The surface our binder covers is a patch of strands carrying leucine, valine and aromatic side chains, bordered by loops with several basic residues. It belongs to a GmrSD restriction endonucleases N-terminal domain-containing protein from Bosea sp. RAC05.

Here is the target: MTATMRELRTFFGEALSTPISAGLDPANCVRKPVQGERQLGAFILPPFQREAVWRESQKVALIESVFIGLPFGGYVVNHGSRLGGPASLWLLDGQQRWTALTEFVEDGFAVRGRVWSELDREDQFLFRNTVFPCHVVRYDDEAVLRDLYDRLAYGGTAHAEPEPESSTSMAP

And here is our starting minibinder, 69 residues long: SEQERLIKEVGELAEEVAEATKDDPDAEEVRNVKGAIKWVLNLANAGMNVVEDLKELKEMLRKILKKYR

Folding the sequences together gives this model.
């Protein structure tokens, strides 16, 4: 246990306001995933990443929130010590939402009866330029990054896995 | 500062790349470096040290110029 609460201050991320489009384009991912990693848009999923588990209804609700203008949270990405270095571009938080966003722009599911390619240019522009805020951290130590990931996913040092819902999600 | 100088140098190289690649602006490597520059500049604006990132960007830009000139 630390001697003071201030010694817990180990997160030094910087906040950015970037558009959804910044994370969608695979060309923005300047390194290739190594064994155990997977690419998701412009980001790399770390080898300890949990599987994407959202139902289509949760993905639809997210896309609706983007167009409505509701807050839909932020994400956390690691940049590492250099652009193409190990652990750079690791997505530490926001996998489910980035999965939904990338699947939507690839015509992966319909929202309100239309897939992405059926939207007019103004709707596509609005979506792509909506801000999805993030925090960027710079760590190379996988143990530190693993700990951050676990804390972001479960809100602390302990967790209980929620039971799956037997019906539709909470979103209408 | 070294970071400010490198930002200026990256900008100058990026302009040269844009001119050299004007007939092939959608090439993957051209789009890739544009996205990387935007991301690195966002980090710099947030107060992060990006000196090593800027050096890597210069190398990427020089490689593209060599291919297209």

From helix 2, the binder's W39 and L43 rest against the target's strands, as does M48 in the following loop. From helix 3, D53 and E56 pair with the target's R138 and R82, respectively. All the structures and outcomes we discuss are computed predictions, plausible but untested by experiment.

## Design 1: M48W

Grafting M48W onto the starting design is predicted to loosen its grip. The loop methionine lies against the target's E14, V136 and R138. With tryptophan, the binder cannot be placed reliably, perhaps because the rigid ring is too bulky here.

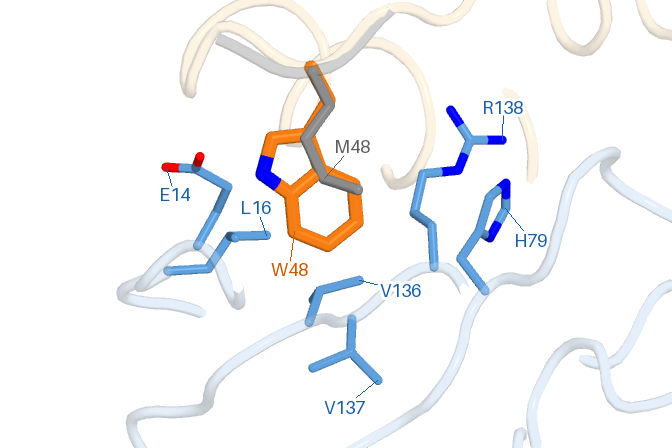
M48W, overlaid on the earlier pose near target E14, L16, V136 and R138, with the old side chain gray, the new one orange and the target blue. Here and below, any dashes link polar atoms that lie close in one sampled model; the text counts only contacts that most of the models share.

## Design 2: L43H

Next we evaluate L43H, and the modelled binder is looser than the start. Leucine in helix 2 touches the target's L16, H79 and V136, while histidine leaves the binding position uncertain. A polar ring probably suits this largely greasy spot poorly.

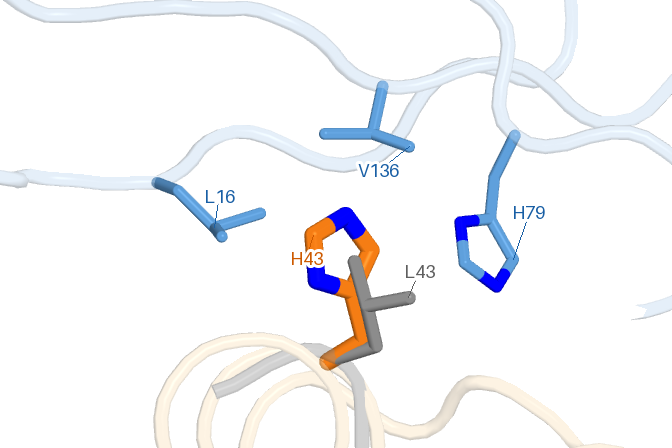
L43H on the earlier pose, with target L16, H79 and V136.

## Design 3: D53Y and E56I

All told, the D53Y and E56I variant is expected to bind more weakly. Neither replacement can keep the salt bridges to the target's R138 and R82, and no dependable pose emerges. We cannot divide the blame between the swaps.

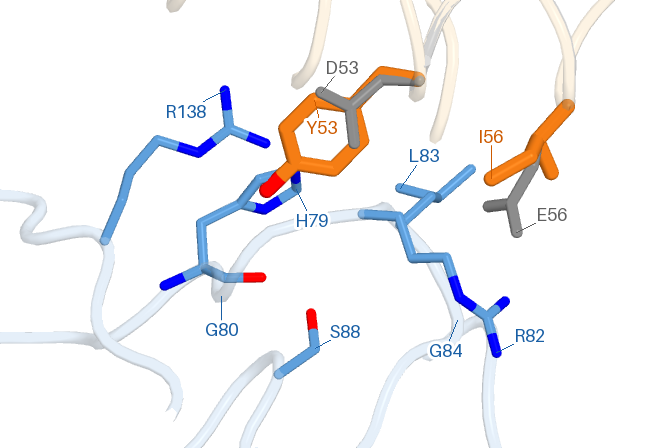
D53Y and E56I on the earlier pose, near target H79, R82, L83 and R138.

## Design 4: K8E and V30I

Adding K8E and V30I leaves the predicted grip about the same. Neither position holds a lasting contact, yet the pose shifts. The binder's W39 trades target L16 and V136 for F43 and L89; its E28 gains a salt bridge to target K32, and its R31 loses one to target D25. We keep the starting design.

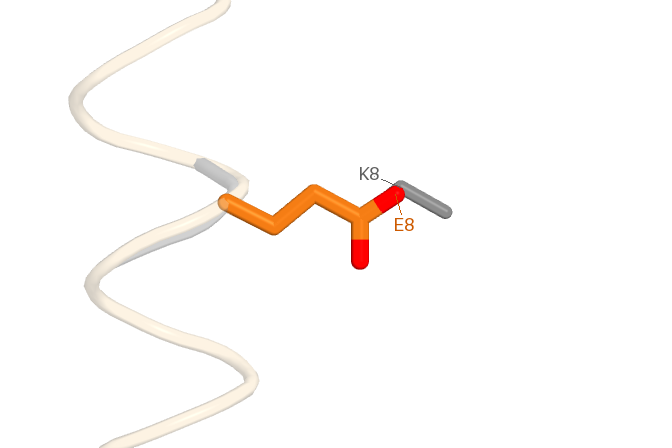
K8E, with the old binder on the new pose and no target residue nearby.

## Design 5: L61M

With L61M under evaluation, the computed result is a tighter binder. Neither side chain at this helix 3 position steadily touches the target, so the effect is presumably indirect. The binder's V40 now meets target L83 and its D53 settles against target H79, though its E56 loses hydrogen bonds to the target's backbone. This becomes the best design so far.

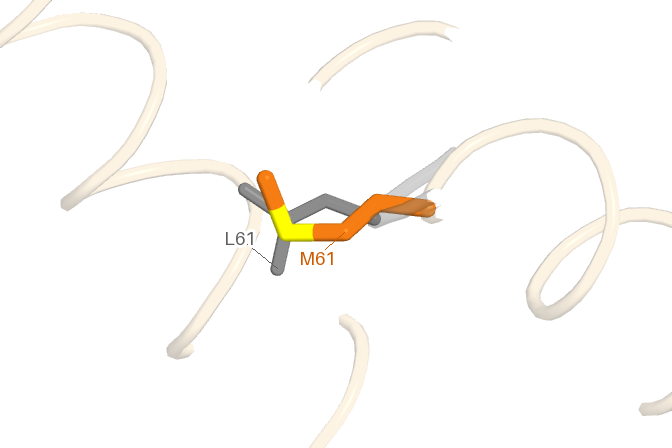
L61M, with no target residue close by.

## Design 6: E56L

Overall, the E56L variant is predicted to bind far more weakly than the best design so far. The glutamate leans on the target's L83, but with leucine the binder finds no convincing placement. Our earlier isoleucine variant also suffered, suggesting that this position near target R82 prefers an acidic or polar residue.

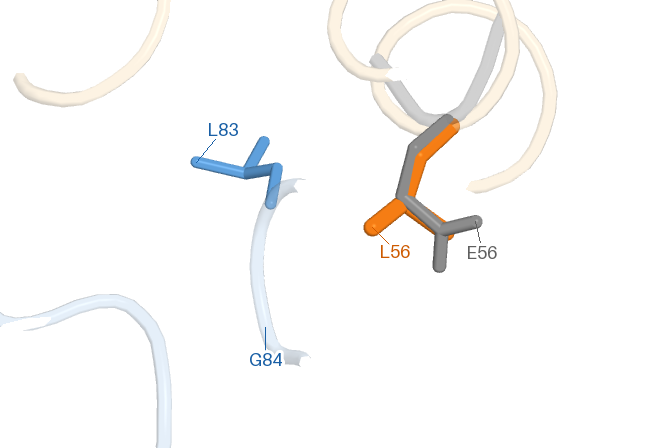
E56L on the earlier pose, with target L83 and G84.

## Design 7: N42T and M60R

Grafting N42T and M60R onto the best design so far greatly improves its predicted grip. In helix 2, threonine keeps asparagine's contact with target T18. In helix 3, methionine only grazes target L83, whereas arginine donates a hydrogen bond to its backbone.

Meanwhile, the binder's W39 leaves target L16 for F43 and L89, its K38 reaches target N28, and its R31 lets go of target D25 and A27. We cannot credit either swap alone, and both go forward.

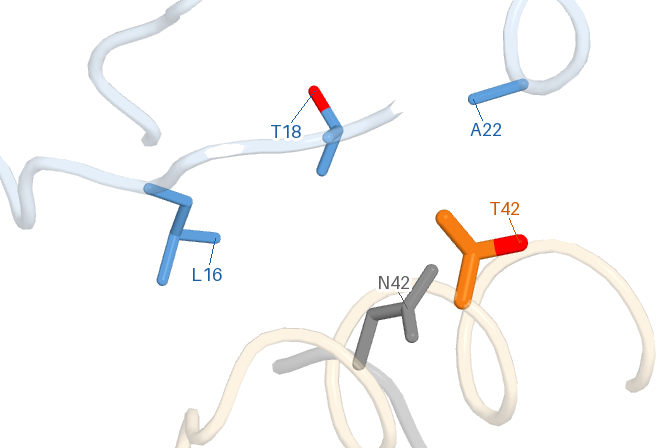
N42T, with target L16, T18 and A22.

## Design 8: E28P

Now it is E28P's turn, and the modelled binder is far looser than the best design so far. Glutamate only brushes the target's K32, and proline makes no lasting contact, so the contacts explain little. Proline lacks a backbone amide hydrogen and may disturb helix 2.

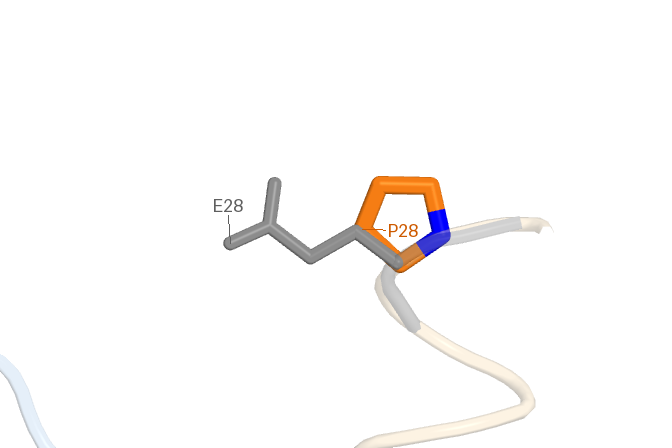
E28P, with the old binder on the new pose and no target residue in range.

## Design 9: M48L

All told, the M48L variant is expected to bind far more weakly. Methionine now spans the target's E14, L16 and V136, while leucine touches only E14. The shorter, branched chain seems unable to reach the hydrophobic residues.

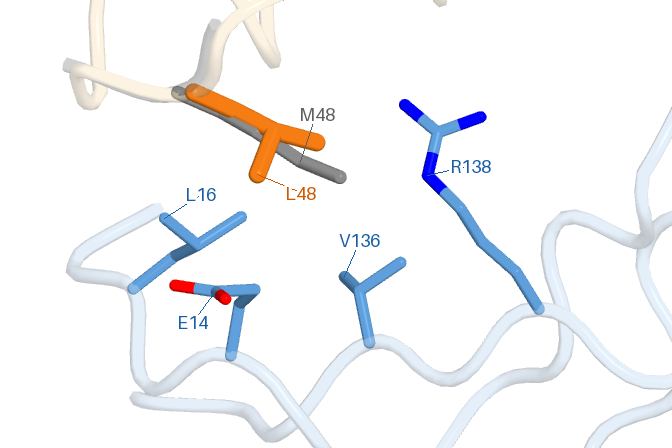
M48L, with target E14, L16, V136 and R138.

## Design 10: A36V

Introducing A36V loosens the predicted grip. From helix 2, alanine and valine both sit against the target's V30 and L83. Since the partners are unchanged, crowding is only a guess at the cause.

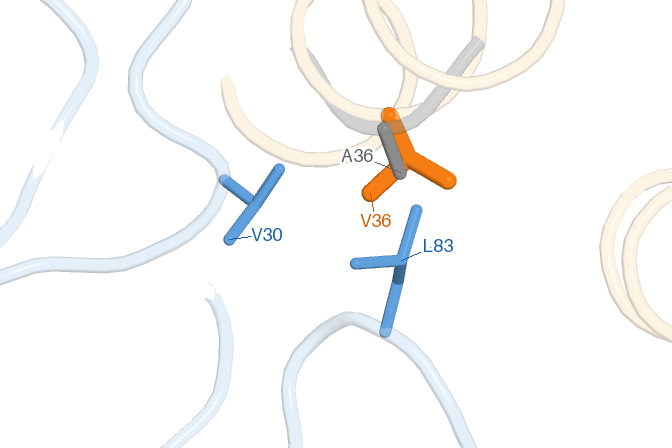
A36V beside target V30 and L83.

## Design 11: V51E

The swap being evaluated is V51E, and it yields a tighter binder in the prediction. Neither residue has a steady partner on the target, so contacts don't explain this. Glutamate may suit helix 3 better, or complement the target's basic loops from a distance. We carry V51E forward.

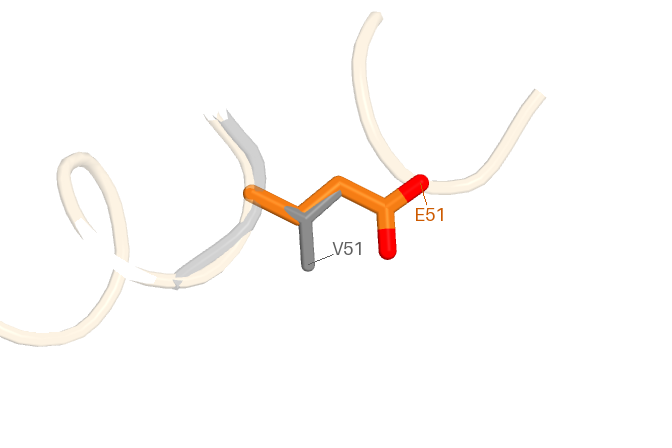
V51E, with no target residue near enough to draw.

## Design 12: M48K

On balance, the M48K variant is computed to bind more weakly than the best design so far. Lysine keeps target E14 and L16, even forming a salt bridge with E14, but loses V136 and brings positive charge near R138. The binder's W39 also loses its hydrogen bond to target H79. This site appears to favor a long, flexible, uncharged chain.

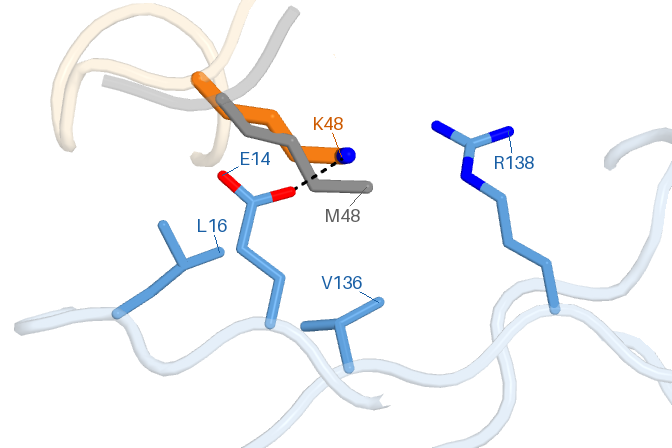
M48K among target E14, L16, V136 and R138.

## Design 13: E28D and A36L

Grafting on E28D and A36L sharply loosens the modelled grip. Aspartate forms a salt bridge with target K32, and leucine touches target V30 as well as L83. However, the binder's W39 comes off target L83, and its N32 off target R31. Leucine may be wedging the surfaces apart, though neither swap is tested alone.

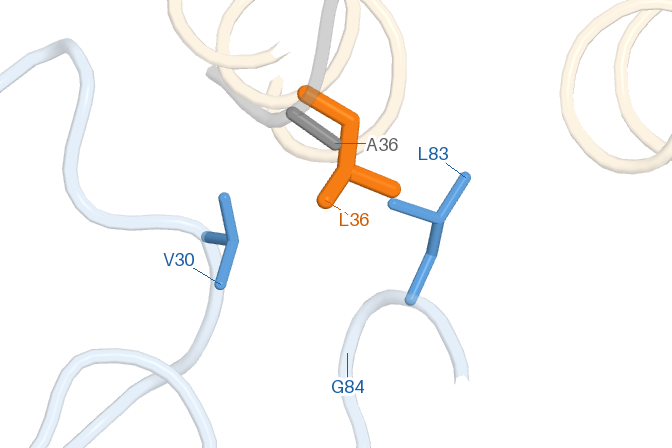
A36L, with target V30, L83 and G84.

## Design 14: K38Q and L43K

We evaluate K38Q with L43K, and the predicted binder is far looser. Beforehand, K38 rests on target N28, and L43 skims target L16, H79 and V136; afterwards, there is no trustworthy pose. Given the histidine result, polarity at binder position 43 is a likely culprit, but K38Q may contribute.

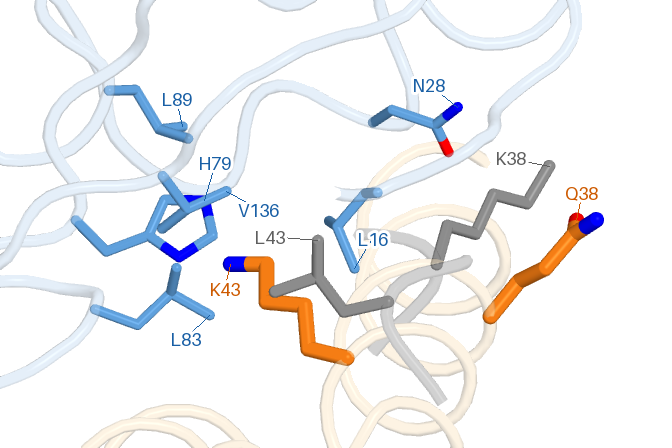
L43K and K38Q, near target L16, N28, H79 and V136.

## Design 15: A36I

All told, the A36I variant is expected to bind more weakly. Isoleucine adds target V30 to alanine's contact with L83, and the binder gains contacts elsewhere with target H79 and R138. Still, every variant enlarging this alanine fares worse, which suggests that room is limited.

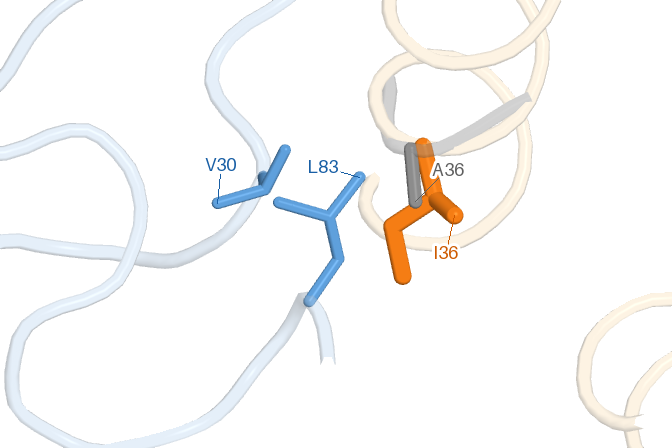
A36I beside target V30 and L83.

## Design 16: D53E

Putting D53E into the best design so far loosens its predicted grip. The salt bridge to target R138 survives, but both this residue and the binder's W39 lose their hydrogen bonds to target H79. The extra methylene apparently upsets the geometry around that histidine.

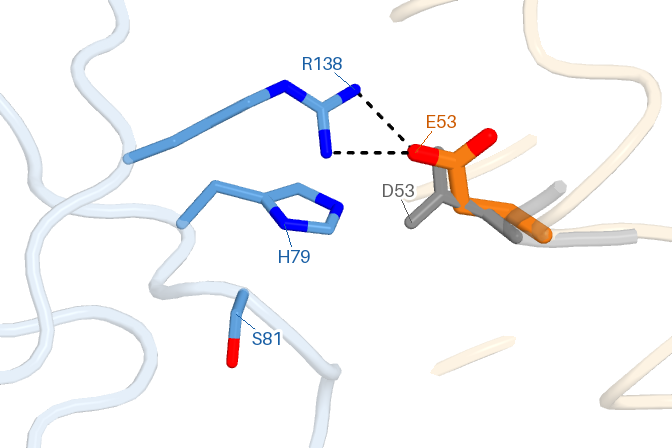
D53E, with target H79, S81 and R138.

## Design 17: N32G

Here we evaluate N32G, and the modelled binder is about as tight as the best design so far. Asparagine in helix 2 lies against target V30 and R31, whereas glycine just grazes C29 and V30. New contacts from binder E28 to target K32 and binder E56 to target R82 may compensate. We keep asparagine.

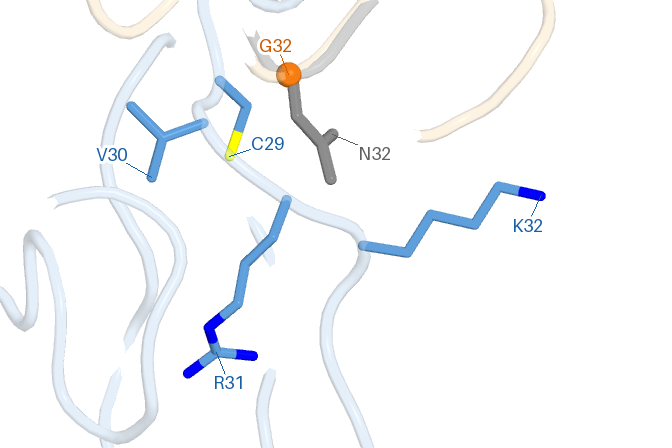
N32G, with target C29, V30, R31 and K32.

## What this target wants

The best design overall carries N42T, V51E, M60R and L61M. It has a confidently modelled interface and is predicted to bind far better than the start.

Its sequence is: SEQERLIKEVGELAEEVAEATKDDPDAEEVRNVKGAIKWVLTLANAGMNVEEDLKELKERMRKILKKYR

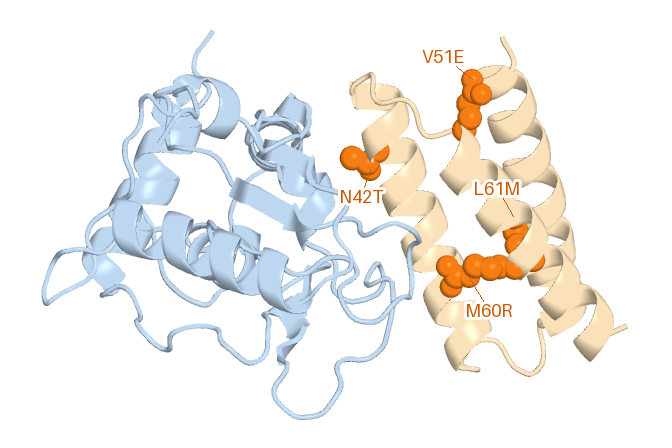
The final complex, with the target pale blue, the binder pale orange and side chains that differ from the start as orange spheres.

The predictions favor a binder whose W39 nestles against target F43, V77, L83 and L89 while hydrogen bonding to H79, though that tryptophan is never itself swapped. They favor a flexible methionine at binder position 48, reaching target L16 and V136, and a short acid at 53, linking target H79 and R138.

Elsewhere on the binder, they favor a small alanine at 36, nonpolar leucine at 43 and glutamate at 56. T42 and R60 help as a pair, with the arginine reaching the backbone of target L83, while E51 and M61 help without steady contact.

They disfavor bulk at 36, polarity at 43, a ring, branch or positive charge at 48, a longer side chain at 53, a greasy one at 56, and proline at 28. On this surface, an added contact or salt bridge does not by itself mean tighter predicted binding.